Designing a minibinder against a CGI-12-related protein

The target is a CGI-12-related protein from rosids, possibly a single domain of it.

Target sequence: MGYDPYSAEFTRSVVVLSQLGKAGWERRSAVYKSWGWSEKDILVAFRKNPWSLMTSENKIMAVMKFFVEKMDCESLYLAEHPNLLMYSLEKRLIPRALVLHFLLRNKLIAKKPNLNTLFVYSEKLFLEKFVNCFDEAPQLLKLYRDQSDLSK

The starting binder has 93 residues: SSEEEEQDKKDNIELARLLSLLKKAVKEGDIKLAKKYFLQYLDILIKKGLRDKKNKGMAKYAWSVLFNKVAEIGNLDEMAFLVDKLFNDIVPQ

Here is the predicted structure of the unmutated complex.
Amino acid sequence: MGYDPYSAEFTRSVVVLSQLGKAGWERRSAVYKSWGWSEKDILVAFRKNPWSLMTSENKIMAVMKFFVEKMDCESLYLAEHPNLLMYSLEKRLIPRALVLHFLLRNKLIAKKPNLNTLFVYSEKLFLEKFVNCFDEAPQLLKLYRDQSDLSK
Amino acid sequence: SSEEEEQDKKDNIELARLLSLLKKAVKEGDIKLAKKYFLQYLDILIKKGLRDKKNKGMAKYAWSVLFNKVAEIGNLDEMAFLVDKLFNDIVPQ
């Protein structure tokens, strides 16, 4: 029978690195380093989810700009939560950010919530926690759905 | 040639032995020893030729066995070493 060379140990990591190649890995690493990540920060993110680093250079730049510029977030937050790099900017990140900014601007919540939790919530749970529990729910839902429909 | 066939038999026996030792060292958490066996295993495969898909597959498998343990522990220096080893020796260019 012998050993099985295609067991669970034949992992996502070798698949990702083989598909990227050295050049693909280096190009993405350079983008992350331009945002202040060290090689070790890149390996932390890779360890947590290798597939999140398959994201295109343009997508990495766009998501980084979103979190740093629109969400006032440190770029290293994404090294600890690399799944956030995989979300659609137009269908997930921007619509939820619009709701959050409305709530903060109108003082319906006192402070910014945990951003990983905000974006990871199912749509049902997000709507329950950030839309339907407020008297402003019709206005919030319209804002959220209008942005989501525009991205279709 | 008969000489090539005899060398292939010796190589296959040694490859099987080294992989078994690598897996045992990984299970026991002995990363220094696991790395030693991995490098010996890889050296044989390089000499046999990594353009051969079977040899490349064997190299990738052994790499994955060691990398999974190193990543589980969170040893970033050894992770970096193994990433470089993959690109330089196993899947160059």

The site is mostly helical. The target's Val14, Leu17, Trp25, Leu43 and Phe46 offer hydrophobic surface, Lys22, Lys40 and Arg47 add positive charge, and a loop contributes Phe10 and Thr11. The binder meets this site with its third and fourth helices.

All structures and binding changes here are computational predictions, not experimental observations. Each design is built on, and compared with, the best design so far.

Problem. Briefly: what do lysine 60 to leucine and phenylalanine 67 to leucine do to binding?

Solution. They greatly impair predicted binding and are dropped. In the binder's third helix, Lys60 rests against target Val14, and Phe67 against Ser13 and Phe46. The mutant cannot be placed reliably on the target, and neither mutation can be blamed alone.

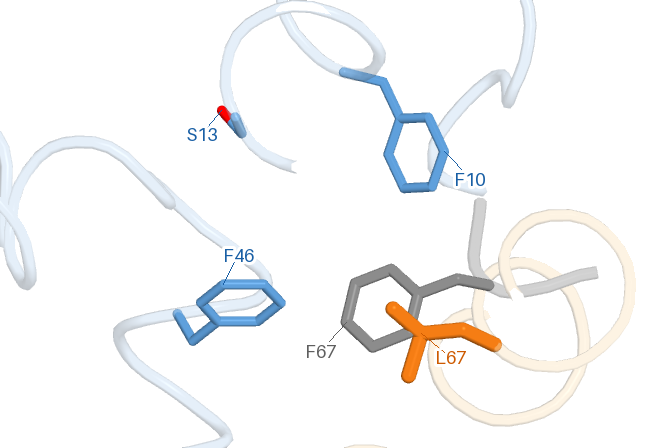
Phenylalanine 67 to leucine, with the old side chain gray, the new one orange, and target Phe10, Ser13 and Phe46 blue. Here and below, any dashes link polar atoms that lie close in one sampled model; the discussion ignores those that don't recur across predictions.

Problem. A quick check on serine 64 to aspartate: gain, loss, or wash?

Solution. A predicted wash, so serine stays. This third-helix position trades contact with target Phe10 for packing against Thr11 and Val14, plus hydrogen bonds to Thr11's backbone and side chain. The cost of stripping water from aspartate may offset those bonds.

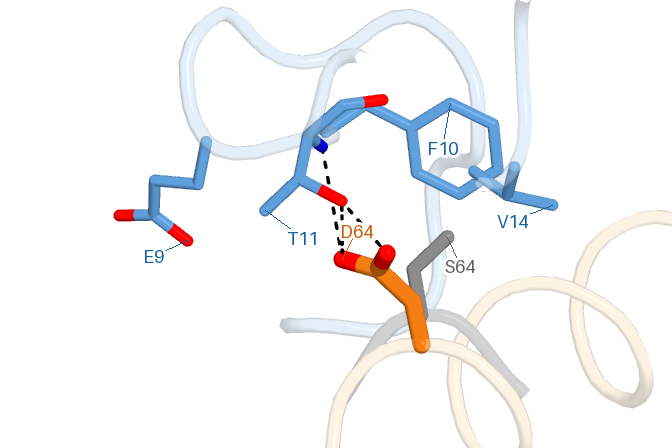
Serine 64 to aspartate, beside target Phe10, Thr11 and Val14.

Problem. Do tyrosine 61 to serine and phenylalanine 67 to tyrosine disrupt association with the target?

Solution. Yes, severe disruption is predicted, and both are discarded. Binder Tyr61, in the third helix, originally lies against target Tyr3 and Phe10. Losing that ring could be costly, as could adding a hydroxyl near target Phe46, but no dependable complex emerges to distinguish them.

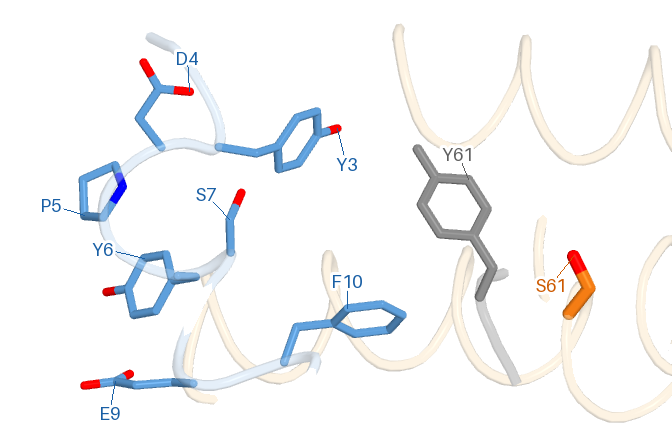
Tyrosine 61 to serine, near target Tyr3 and Phe10.

Problem. Would phenylalanine 87 to methionine be a gain or a loss for binding?

Solution. A predicted loss, so phenylalanine stays. From the binder's fourth helix, its ring covers target Leu17, Gly21, Lys22 and Trp25. Methionine misses Trp25, although binder Val91 picks up target Ser18. A flexible chain may fill this patch less snugly than a stiffer one.

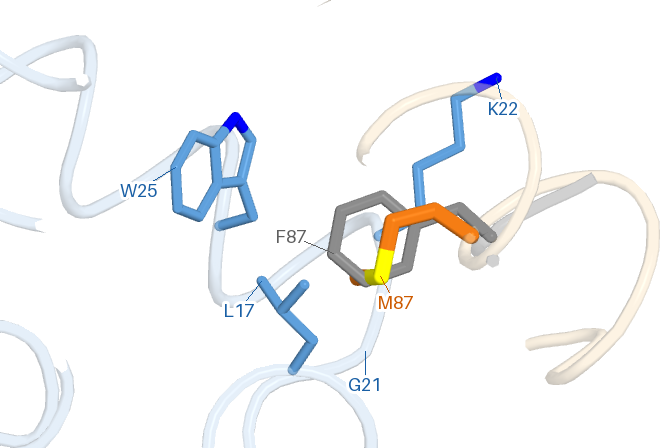
Phenylalanine 87 to methionine, with target Leu17, Gly21, Lys22 and Trp25.

Problem. Do lysine 60 to isoleucine and methionine 79 to valine make this a better binder?

Solution. No, they are predicted to make a far worse one, and neither is kept. Binder Lys60 contacts target Val14, while Met79 reaches from the fourth helix to Leu43 and Arg47. Valine may be too short for that reach, but the mutant's placement is too uncertain to tell.

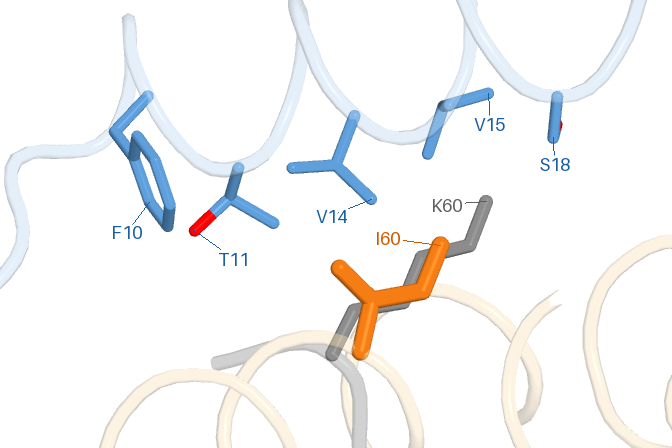
Lysine 60 to isoleucine, near target Phe10, Val14 and Ser18.

Problem. In brief, how does alanine 71 to aspartate affect binding?

Solution. It has essentially no predicted effect, so alanine stays. This third-helix position keeps its backbone hydrogen bond to target Arg47, adding a salt bridge there and a hydrogen bond to Ser13. Meanwhile, binder Lys60, Leu76 and Val83 lose contact with target Val14, Val44 and Leu17, respectively, which may cancel the benefit.

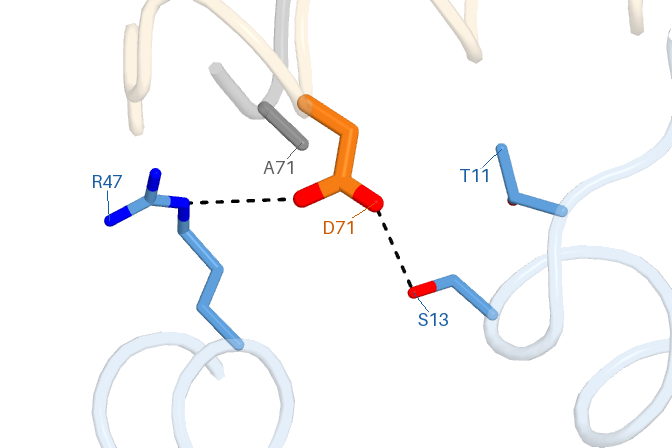
Alanine 71 to aspartate, with target Thr11, Ser13 and Arg47.

Problem. Alanine 80 to arginine with phenylalanine 87 to methionine: gain, loss, or wash?

Solution. A computed loss, and the pair is dropped. In the binder's fourth helix, Ala80 only grazes target Leu43, whereas arginine packs against it and forms a salt bridge with Glu39. Binder Met87 retains all of phenylalanine's partners this time, so a missing contact with target Trp25 cannot explain both methionine results.

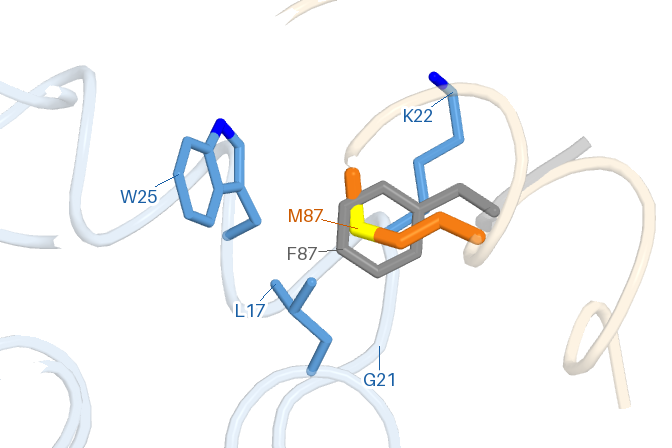
Phenylalanine 87 to methionine, beside target Leu17, Gly21, Lys22 and Trp25.

Problem. Is association disrupted by lysine 23 to tyrosine, tyrosine 61 to phenylalanine, alanine 71 to glycine and methionine 79 to phenylalanine?

Solution. Yes, modelled association suffers greatly, and the starting design stands. Binder Lys23, in the first helix, only brushes target Tyr3, while the other three sit in the interface. Glycine might loosen the third helix, or Phe79 might crowd target Leu43 and Arg47. Without a credible bound structure, the cause stays open.

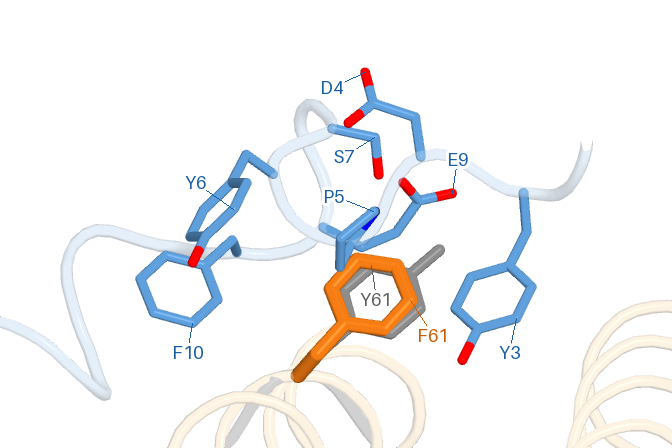
Tyrosine 61 to phenylalanine, overlaid on the earlier design's pose near target Tyr3 and Phe10.

Problem. Would serine 64 to aspartate with asparagine 68 to glutamine be a gain or a loss?

Solution. A predicted gain, making this the best design so far. Binder Asp64 again hydrogen-bonds to target Thr11. One helical turn along, Asn68 scarcely reaches target Glu9, but the longer glutamine settles against Thr11. Since Asp64 alone changes little, glutamine appears to make the difference, either by itself or in partnership with it.

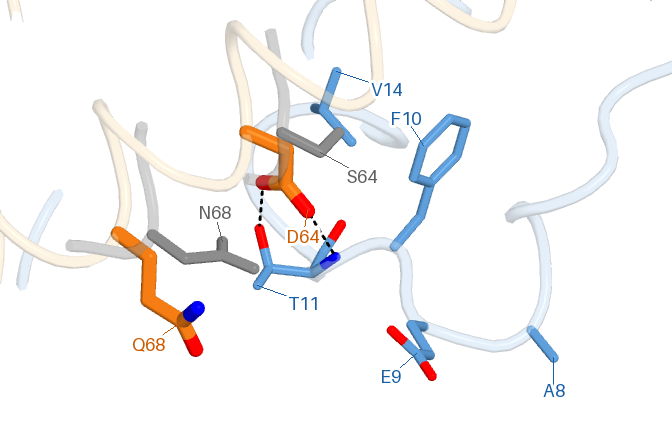
Serine 64 to aspartate and asparagine 68 to glutamine, with target Glu9, Phe10, Thr11 and Val14.

Problem. Does phenylalanine 87 to isoleucine make this a better binder?

Solution. Yes, it is predicted to, and the mutation carries forward. Isoleucine covers the same target residues as the ring: Leu17, Gly21, Lys22 and Trp25. Elsewhere, binder Lys60 gains a hydrogen bond to target Ser18, and binder Tyr61 and Val91 gain packing against Tyr3 and Ser18, respectively. The compact, branched side chain may let the binder settle differently.

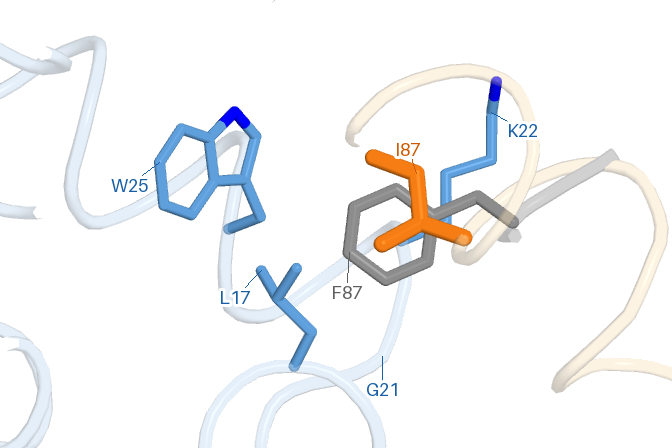
Phenylalanine 87 to isoleucine, with target Leu17, Gly21, Lys22 and Trp25.

Problem. Briefly: what happens to binding with lysine 36 to tyrosine, leucine 86 to phenylalanine, isoleucine 87 to phenylalanine and valine 91 to aspartate?

Solution. Predicted binding improves, and all four enter the best design so far. In the binder's fourth helix, Leu86 touches only target Leu17, while Phe86 spans Val14, Leu17 and Ser18. Position 87 keeps its partners, and position 36, in the second helix, has no lasting target contact either way. The binder's loop residue 91 nearly lets go of target Ser18, and its Val83 loses Leu17. Broader packing by Phe86 is a plausible explanation, but no design isolates it.

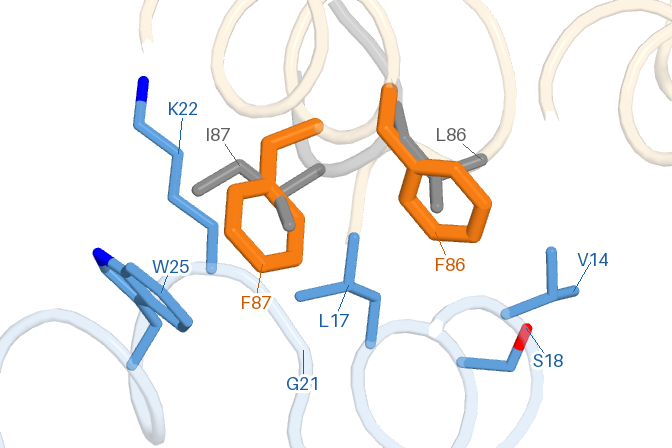
Isoleucine 87 and leucine 86 each to phenylalanine, with target Val14, Leu17, Ser18 and Trp25.

Problem. A quick check on phenylalanine 87 to glutamate: gain, loss, or wash?

Solution. A large predicted loss, so phenylalanine remains. The mutant has no trustworthy bound arrangement. Glutamate puts a charge where the ring meets target Leu17 and Trp25, and nearby Lys22 apparently cannot compensate. This patch seems to need a hydrophobic partner.

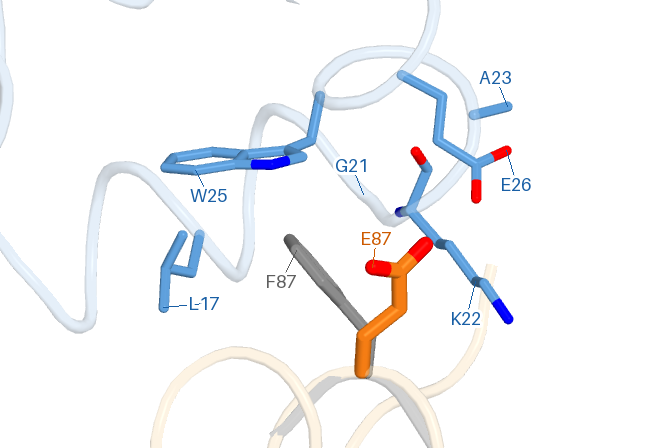
Phenylalanine 87 to glutamate, overlaid on the earlier design's pose near target Leu17, Lys22 and Trp25.

Problem. Does alanine 80 to serine disrupt association with the target?

Solution. No, computed association is about the same, and alanine stays. Either side chain merely skims target Leu43, so the added hydroxyl probably has little to gain or disturb.

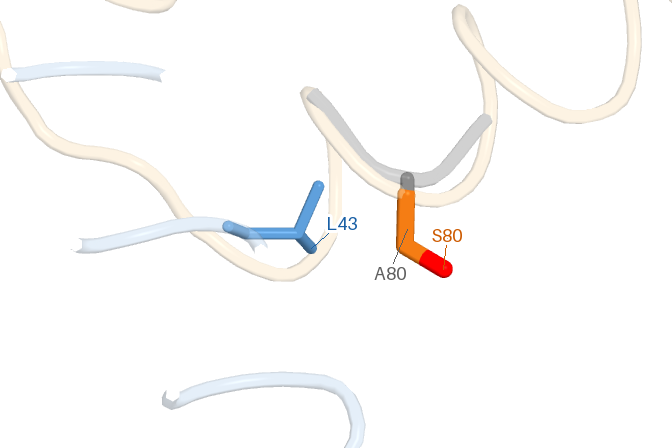
Alanine 80 to serine, beside target Leu43.

Problem. Would lysine 60 to isoleucine with aspartate 91 to valine be a gain or a loss?

Solution. Neither is predicted, and the pair is not kept. Binder Ile60 retains target Phe10 and Val14 but trades the Ser18 hydrogen bond for packing against Tyr3. Binder residue 91 shifts its faint contact from Ser18 to Tyr3, and Trp63 loses target Ser13. Isoleucine's tolerance here casts suspicion on its earlier companion, Val79, although the surrounding sequence differs.

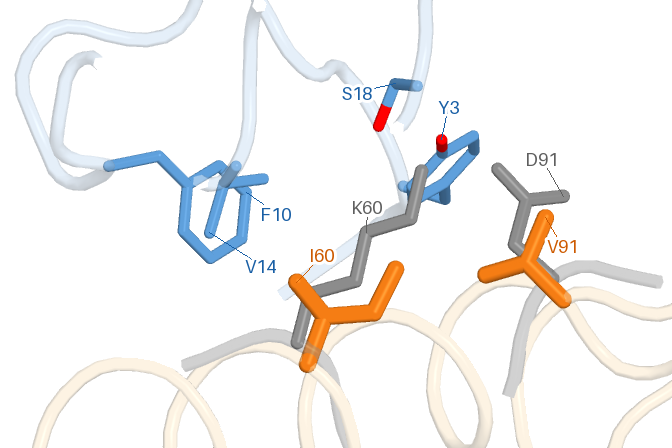
Lysine 60 to isoleucine and aspartate 91 to valine, with target Tyr3, Phe10, Val14 and Ser18.

Problem. Do leucine 76 to tyrosine, valine 83 to glutamine, phenylalanine 87 to tyrosine and asparagine 88 to isoleucine make this a better binder?

Solution. No, a far worse one is predicted, and none is kept. Along the binder's fourth helix, Leu76 meets target Lys40, Leu43 and Val44, Val83 and Phe87 share Trp25, and Asn88 hydrogen-bonds to Lys22. Adding polar groups to this face while removing that bond may spoil the fit, but no reliable structure shows which mutation matters.

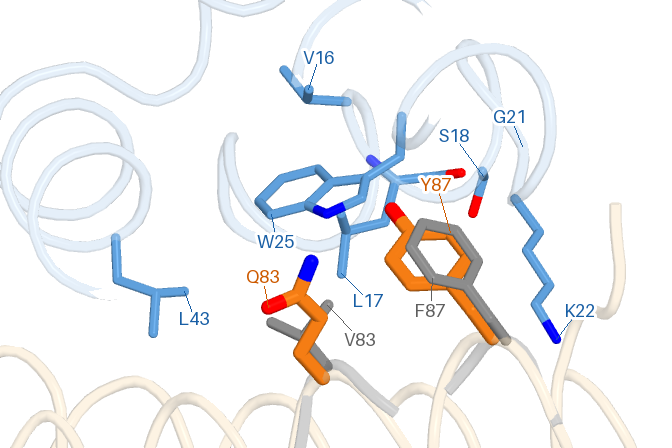
Phenylalanine 87 to tyrosine and valine 83 to glutamine, overlaid on the earlier design's pose near target Leu17, Trp25 and Leu43.

The best design overall carries Tyr36, Asp64, Gln68, Phe86 and Asp91, with Phe87 restored. It is predicted to bind far better than the starting design, through a confidently modelled interface.

Final sequence: SSEEEEQDKKDNIELARLLSLLKKAVKEGDIKLAKYYFLQYLDILIKKGLRDKKNKGMAKYAWDVLFQKVAEIGNLDEMAFLVDKFFNDIDPQ

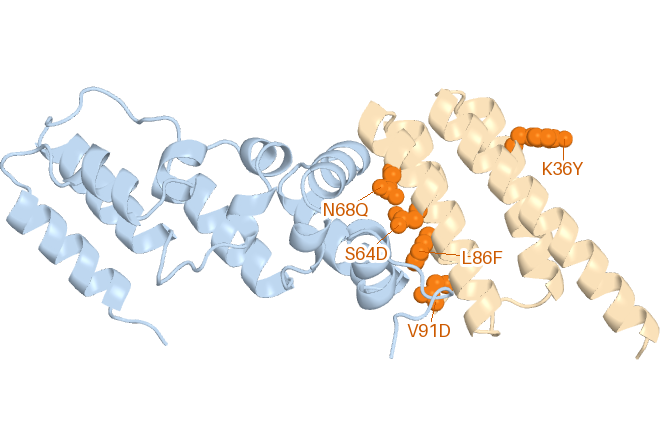
The final complex, with the target pale blue, the binder pale orange, and side chains that differ from the start as orange spheres.

The predictions favor a hydrophobic center, with binder Trp63, Val83, Phe86 and Phe87 covering target Val14, Leu17 and Trp25. Position 87 suits phenylalanine or isoleucine, with isoleucine ahead in the only direct comparison. Binder Phe67, Leu76 and Met79 extend the packing toward target Leu43 and Phe46, though none is tested alone.

Around that center, they favor polar side chains, notably binder Asp64 and Gln68 together at target Thr11. The final model also pairs binder Lys60 with Ser18, Asp77 with Lys40 and Asn88 with Lys22, while Ala71 and Glu72 make backbone hydrogen bonds with target Arg47.

They disfavor methionine and especially glutamate at binder position 87, as well as every tested combination that replaces Tyr61, Phe67, Leu76 or Met79. An added hydrogen bond or salt bridge does not by itself ensure better predicted binding, so check what packing is given up in exchange.